The target is a STAS/SEC14 domain-containing protein from Hymenobacter, and the sequence used here may be just one domain of it.

Target sequence: MSPTHHYFSNAVGSVDYVPADGYLYLHWSGVPMTGPEFRALYIHAHNLLRRYPLRGILADHRAMPAAPAPADRDWLLNTWLPAVLADTHFARYAVVPTLEPAHRLHTPAVAKQLQRAITAAFFEDIPPAVDWLLAEPTGPAST

The site centres on a target strand running from T119 to F123, followed by E124. Around it lie loop residues such as P97, L99, R104 and T107, and helix residues including A111, Q115 and W132.

The starting design is a 63-residue minibinder: MKGEVYFEAKNKKGFLALIAFFISMFPKGDPKKIYKRLKKYMKEKDGKYYLRLNKKELEEVLN

Structure prediction before any mutation:
Amino acid sequence: MSPTHHYFSNAVGSVDYVPADGYLYLHWSGVPMTGPEFRALYIHAHNLLRRYPLRGILADHRAMPAAPAPADRDWLLNTWLPAVLADTHFARYAVVPTLEPAHRLHTPAVAKQLQRAITAAFFEDIPPAVDWLLAEPTGPAST
Amino acid sequence: MKGEVYFEAKNKKGFLALIAFFISMFPKGDPKKIYKRLKKYMKEKDGKYYLRLNKKELEEVLN
């Protein structure tokens, strides 16, 4: 198995990466989070995506204790995502969602931006999500 | 493929939970209509449930 490298962690989560397989691994500790702690994980994820040519994010939300506050969700969608898309190779987003149904992304504008910029996939567990990230898509390179 | 979305689960209950989670991301849409449109893309093979939409199909499902 390709080695996983640690990049950043705080009380609420961790950003790791697998450079041989080309993806960043974002996961949560289960500790209740503040806005700054939430944003710090994503800021460091962006820095990592700029530093290495990682095309994928594996977002493991199974231990995420709550939906982000509306302001933090809006920052993620309106500030973080456009910035990441502008200067990284991020293209493939594999999500293992929490069982808590209260976690969701807004809005029609965000859905349109996601569908134009990246490929997304949803799984109930990590192994199939990793398999999907490792399955090299020929479409983006061929188009 | 840009704009593609994919879902996969080992059992139907988990699969439908992923679908419900996805539909909840579009609060201005009609969830019953979106679910009905998604049903025709749902597949089951070898104990696995999955759904794949390309960009055009996703736009049709959401509109």
């Amino acid at each position: 198995m390709s080695p996983t490298h640690h990049y950043f962690s705080n009380a609420v989560g961790s950003v790791d990466y697998v450079p041989a397989d080309g993806y960043l691994y974002l996961h949560w500790s289960g500790v209740p989070m503040t806005g700054p702690e939430f944003r710090a994980l994503y800021i460091h994820a962006h820095n990592l995506l700029r530093r290495y040519p990682l095309r994928g994010i594996l977002a493991d939300h199974r231990a995420m204790p709550a939906a982000p506050a509306p302001a933090d969700r809006d920052w993620l969608l309106n500030t973080w995502l456009p910035a990441v898309l502008a200067d990284t190779h991020f293209a493939r987003y594999a999500v293992v969602p929490t069982l808590e149904p209260a976690h969701r992304l807004h809005t029609p504008a965000v859905a349109k931006q996601l569908q134009r910029a990246i490929t997304a996939a949803f799984f109930e567990d990590i192994p199939p999500a990793v398999d999907w990230l490792l399955a090299e898509p020929t479409g983006p390179a061929s188009t | 493929m840009k704009g593609e979305v994919y879902f996969e689960a080992k059992n139907k209950k988990g699969f439908l939970a992923l679908i419900a989670f996805f539909i909840s991301m579009f609060p201005k849409g009609d969830p019953k209509k979106i679910y009905k449109r998604l049903k025709k893309y749902m597949k089951e093979k070898d104990g696995k449930y999955y759904l794949r939409l390309n960009k055009k199909e996703l736009e049709e499902v959401l509109n």

The binder's first strand pairs with the target strand through backbone hydrogen bonds, while its first helix rests against the target's P97, R104 and F122. All structures and binding changes described here are computed predictions, not observations. Each variant is made from the running best, initially this starting design, and compared with it.

Should I expect E8Y with L62I to boost binding?

No, a decline is predicted, and neither edit is kept. In the binder's first strand, Y8 preserves the glutamate's backbone pairing with target F122 and its packing on F123, and also reaches P128. In the binder's third helix, position 62 trades a faint contact with target Q115 for one with A111. These contacts do not explain the decline.

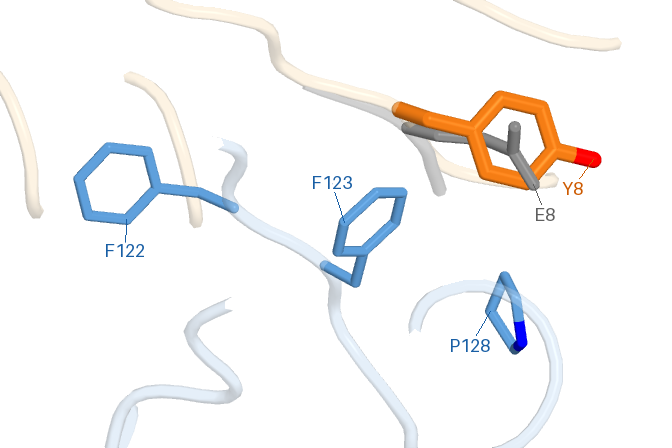
E8Y beside target F122, F123 and P128, with the old side chain gray, the new one orange and target residues blue. Here and below, any dashes link polar atoms that lie close in one sampled model; the text goes by what most predictions agree on, which may be fewer bonds.

E8I with F26M would impair predicted recognition of the target. True?

True, and severely. Binder E8 lies against target F123, and the loop residue F26 against target A111. The variant replaces a charge with a branched hydrocarbon and a ring with a flexible chain. It cannot be docked reliably, so its contacts are unknown and the loss cannot be assigned to either edit.

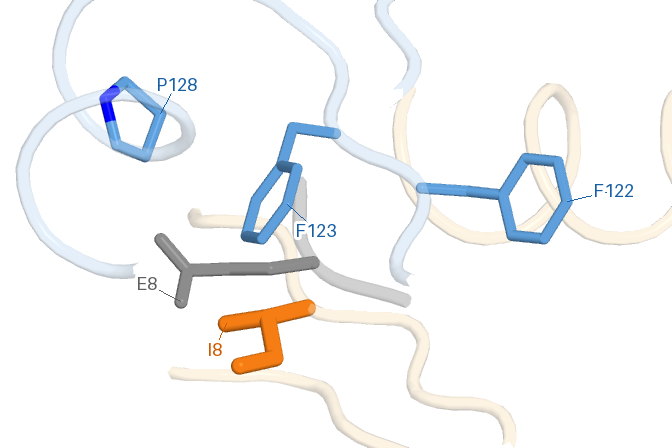
E8I with target F122, F123 and P128.

Which is predicted to bind more tightly, the F26Y variant or the running best?

Neither; they look about equivalent. Binder F26 packs against target A111, whereas tyrosine uses its added hydroxyl to hydrogen-bond with target Q115. The polar contact may simply offset the nonpolar one it replaces. F26 stays.

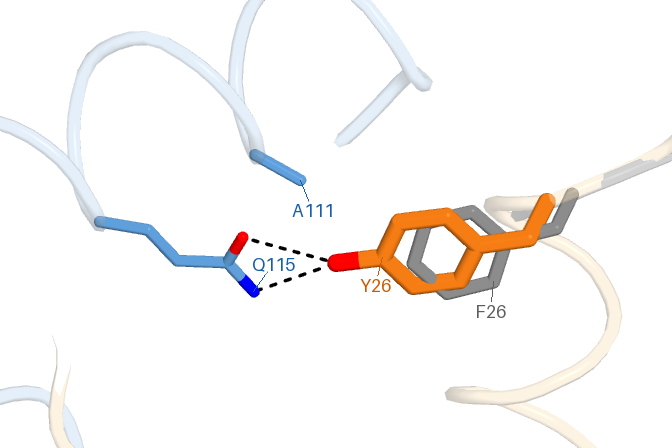
F26Y with target A111 and Q115, the old binder laid onto the new pose.

What does E8D do to binding?

It impairs predicted binding and is dropped. Aspartate keeps the negative charge but is one carbon shorter, and the modelled placement becomes uncertain. Charge alone therefore seems insufficient at binder position 8. Glutamate's extra length may help it lie across target F123 while keeping its charged end in water.

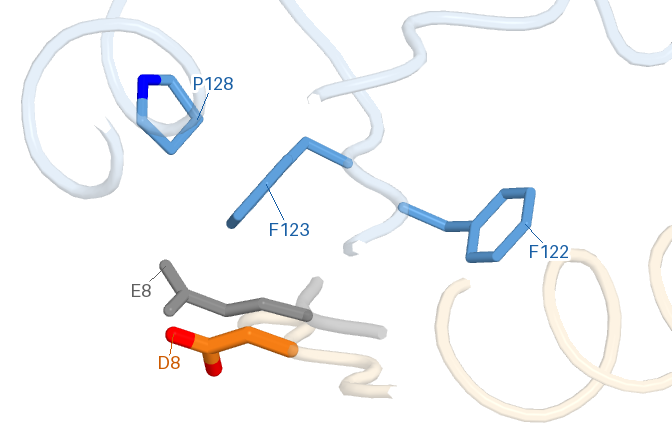
E8D with target F122, F123 and P128.

Is E8V with S24Y a neutral change for binding?

No, it is predicted to be very detrimental. Valine shortens and uncharges the binder side chain beside target F123, while tyrosine puts a large ring in the binder's first helix, where a small serine meets target R104. No trustworthy pose emerges. Valine generally suits strands, but that is not enough to make this pair work.

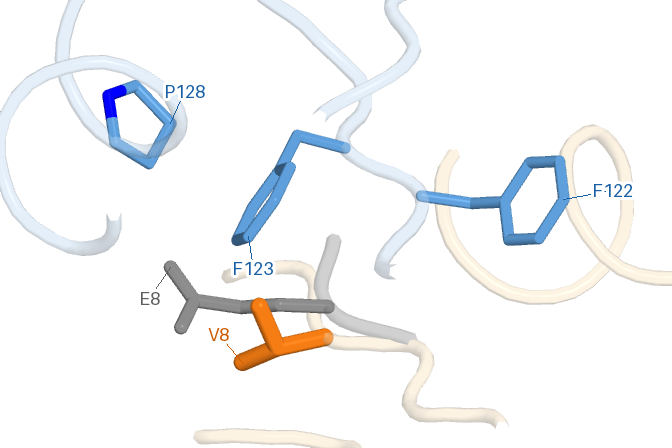
E8V with target F122, F123 and P128.

Can I expect a boost in binding from Y6H with K10L?

No, expect a steep decline. Binder Y6 pairs through its backbone with target A120 and F122, and packs against A121, F123 and W132. Histidine offers that nonpolar patch a smaller, more polar ring. Binder K10 bonds to target E124 through its backbone, which leucine could also do, though without the complementary charge. With the pose in doubt, either edit could be responsible.

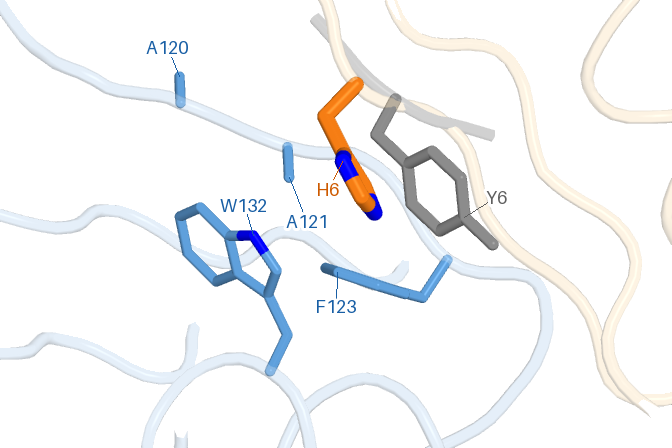
Y6H with target A120, A121, F123 and W132.

Y6F would weaken recognition of the target. Is that so?

Yes, recognition is predicted to suffer, and the binder's placement is no longer dependable. Phenylalanine keeps the ring that lies against target A121, F123 and W132, removing only the hydroxyl. That suggests the whole tyrosine matters, although the starting contacts show no specific partner for its hydroxyl. Y6 is retained.

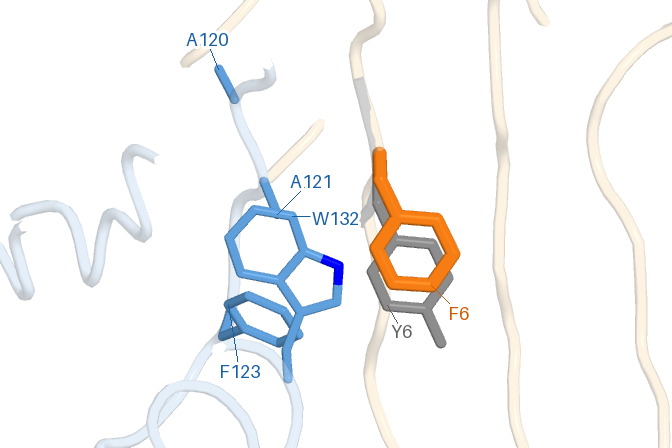
Y6F with target A120, A121, F123 and W132.

Between the S24M, L58F variant and the running best, which should bind more tightly?

The running best, according to the prediction. Binder S24 meets target R104, and L58, in the binder's third helix, meets target Q115. Both edits put larger nonpolar groups against polar partners, which may be a poor match. The variant has no convincing docked arrangement to test that idea against.

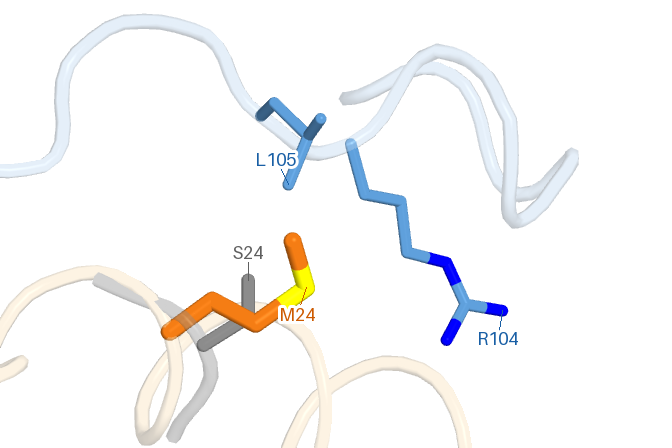
S24M with target R104 and L105.

How does K2P affect binding?

It enhances predicted binding, and this variant becomes the running best. In the binder's N-terminal loop, lysine packs on target A117, whereas proline only grazes the stretch from Q115 to T119. Extra packing is thus an unlikely explanation. Proline restricts the backbone, and may hold this segment in a shape ready to pair with the target strand.

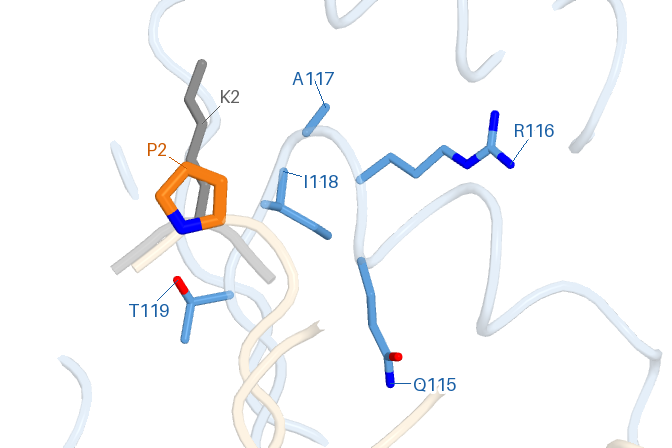
K2P with target Q115, R116, A117, I118 and T119.

Is the combination of F7D and M25F neutral for binding?

No, the predicted harm is large. F7 in the binder's strand and M25 in its first helix both pack on target F122, with M25 also touching A111. Aspartate brings a charge to this nonpolar cluster, and phenylalanine brings rigid bulk. Either could disrupt it, and the variant's pose is too uncertain to tell.

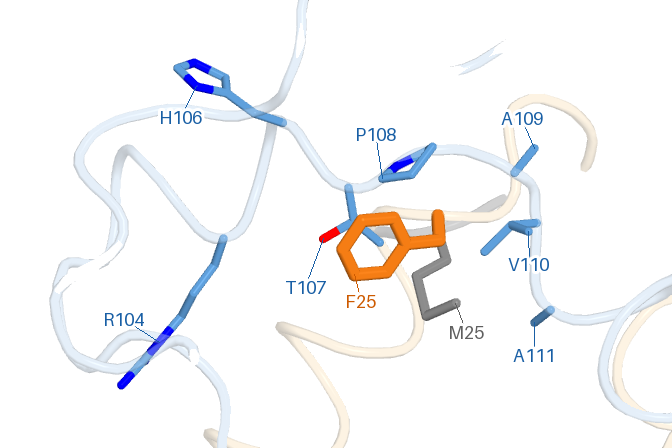
M25F with target R104 and H106 through A111, the variant laid onto the earlier design's pose.

Should M1T with M25F be expected to boost binding?

No, expect a decline. Binder T1 keeps the backbone hydrogen bond that methionine makes to target T119. Binder F25 still packs on target F122, but exchanges A111 for L105 and V110. Both variants carrying F25 fare poorly, hinting that the ring fits badly, though it is never tested alone.

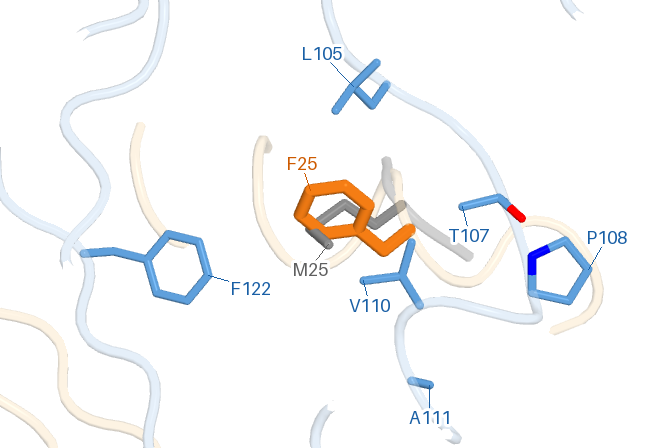
M25F with target L105, T107, P108, V110, A111 and F122.

S24E would impair recognition of the target. True?

Not true; predicted recognition stays about steady. In the running best, binder S24 just brushes target R104 and L105. Glutamate forms a salt bridge with R104, but such a pair can gain little once the cost of shedding water and fixing two flexible side chains is paid. The edit is not carried forward.

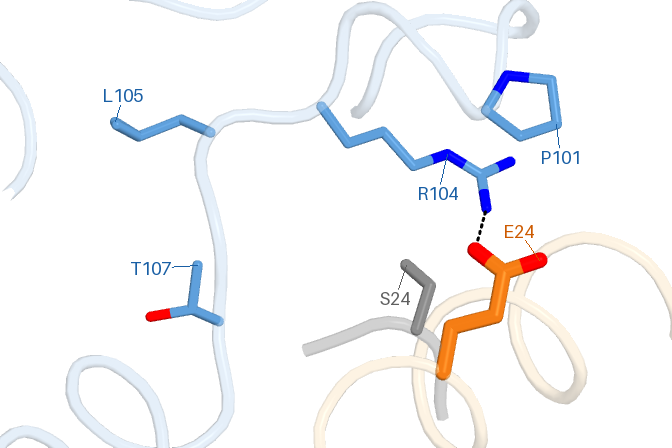
S24E with target P101, R104, L105 and T107.

Compare the N11K, M25Q variant with the running best: which is predicted to bind more tightly?

The variant, which takes over as the running best. Binder position 25 gives up packing on target A111 and F122, and instead hydrogen-bonds to the backbone of L105 and T107 while resting against H106. Glutamine's amide suits the exposed backbone groups of a loop. Binder loop position 11 makes only faint contact with target E124 before and after, though lysine adds a complementary charge. Binder V5 also loses its packing on target F122. The new hydrogen bonds are a plausible source of the gain, but the edits are not separated.

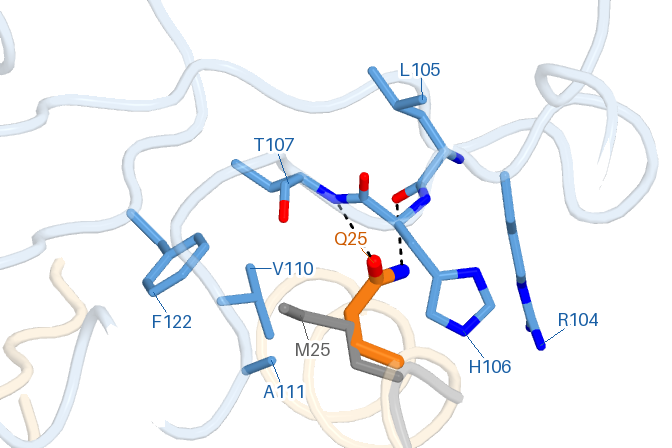
M25Q with target R104, L105, H106, T107, V110, A111 and F122.

What do F7I and F21Y together do to binding?

They improve predicted binding, and both are carried forward. Binder I7 packs on target F122 as phenylalanine did, and Y21, in the binder's first helix, keeps the same target partners, P97, R104 and F122. The unchanged contacts leave the gain unexplained. Isoleucine's preference for strands could help, as could a hydroxyl near the polar R104.

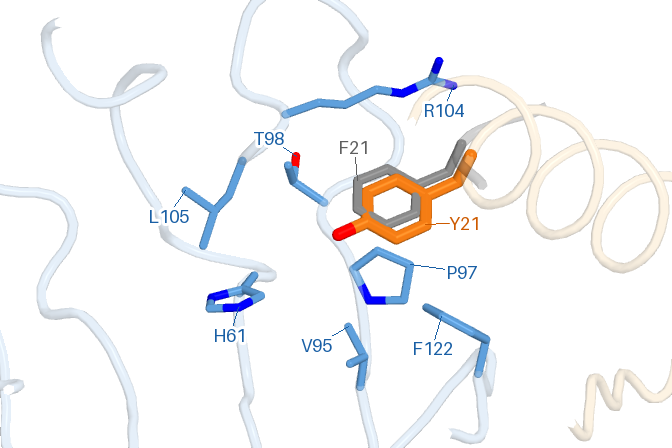
F21Y with target H61, V95, P97, T98, R104, L105 and F122.

Is E4K with A9T neutral as far as binding goes?

No, a large loss is predicted, with no reliable pose. Binder E4 lies against target T119 and pairs with the backbone of A120, while binder A9 sits against target E124. Reversing the charge at position 4 could be unfavorable near target R116, and threonine could crowd the other end of the paired segment. Both explanations are tentative.

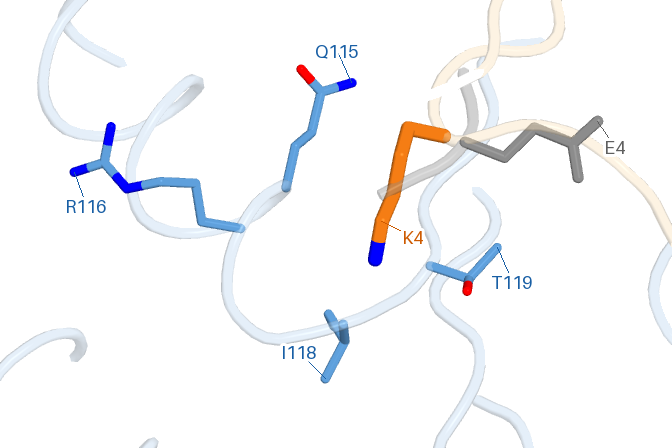
E4K with target Q115, R116, I118 and T119.

Should I expect tighter binding from E4Q with V5I?

No, expect essentially no change, so the running best stands. Binder Q4 keeps the contacts with target T119 and A120, suggesting that a negative charge is not essential there. Binder V5, which packs on target F122 again in the running best, becomes an isoleucine that only skims A120 and F122. Binder A17 also loses its contact with target L99.

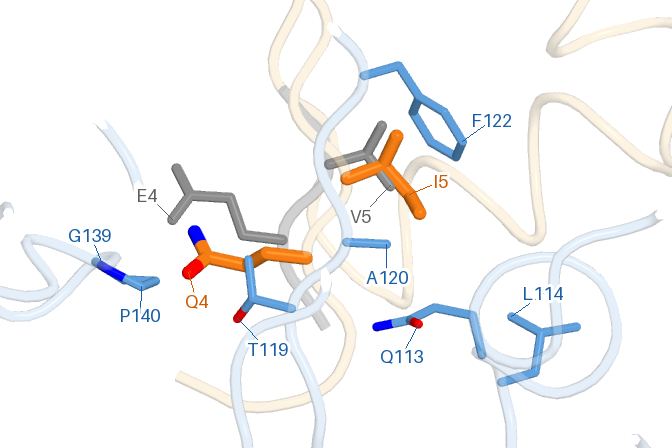
E4Q and V5I with target Q113, L114, T119, A120, F122, G139 and P140.

Y6Q with L18E would impair recognition of the target. Is that true?

True, and the predicted impairment is large. Glutamine removes the binder's ring from target A121, F123 and W132. In the binder's first helix, glutamate puts a charge where L18 packs on target P97, F122 and F123. Both edits plausibly undermine the nonpolar centre of the interface, although the variant cannot be placed with any certainty.

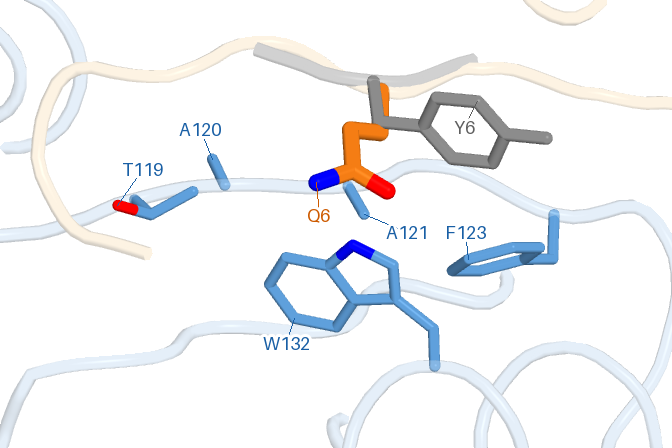
Y6Q with target T119, A120, A121, F123 and W132, the variant laid onto the earlier design's pose.

Which is expected to bind more tightly, the E8L, G14E variant or the running best?

The running best, by a wide margin. Binder L8 preserves the backbone pairing with target F122 and the packing on F123. In the binder's first helix, G14 hardly reaches target E124, whereas E14 presses against it and brings two negative charges together. Repulsion is a likely contributor, but E8L may share the responsibility, since every variant that replaces E8 does worse.

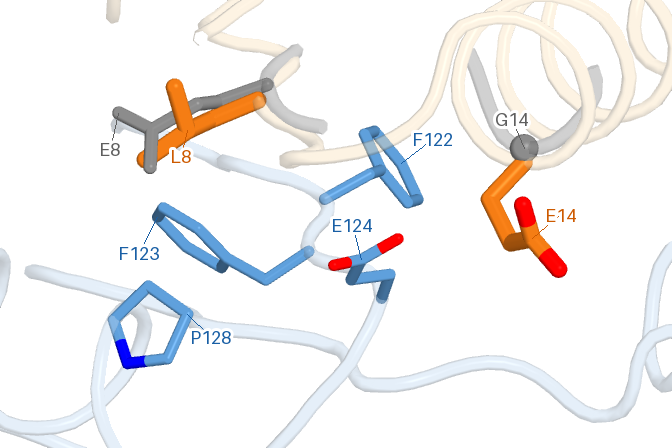
E8L and G14E with target F122, F123, E124 and P128.

The best design overall carries K2P, F7I, N11K, F21Y and M25Q. It is predicted to bind far better than the starting design, and its interface is modelled with confidence.

Final sequence: MPGEVYIEAKKKKGFLALIAYFISQFPKGDPKKIYKRLKKYMKEKDGKYYLRLNKKELEEVLN

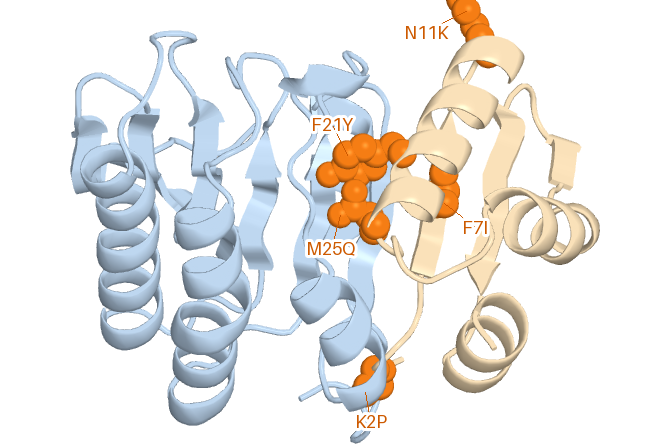
The whole final complex, with the target pale blue, the binder pale orange and side chains that differ from the start shown as orange spheres.

What does this target want from a binder?

The predictions favor a strand that pairs with the backbone of target A120 and F122 through binder positions 4, 6 and 8, preceded by proline at position 2. They favor tyrosine at binder position 6, against target A121, F123 and W132, and glutamate at position 8, against F123. Even the close substitutes phenylalanine and aspartate fall short at those two positions.

Around target F122, the best design places the nonpolar V5, I7, L18 and F22 together with the aromatic Y21. Toward the edges, binder Q25 offers an amide to target T107 and K11 puts a positive charge near target E124. The gains involving positions 7, 11, 21 and 25 are supported only in pairs.

The predictions caution against charges at binder positions 7 and 18, an acid at 14, lysine at 4 and bulky nonpolar groups at 24 or 25, though all these warnings come from combined edits. An added salt bridge at binder position 24 or hydrogen bond at 26 brings no clear predicted benefit.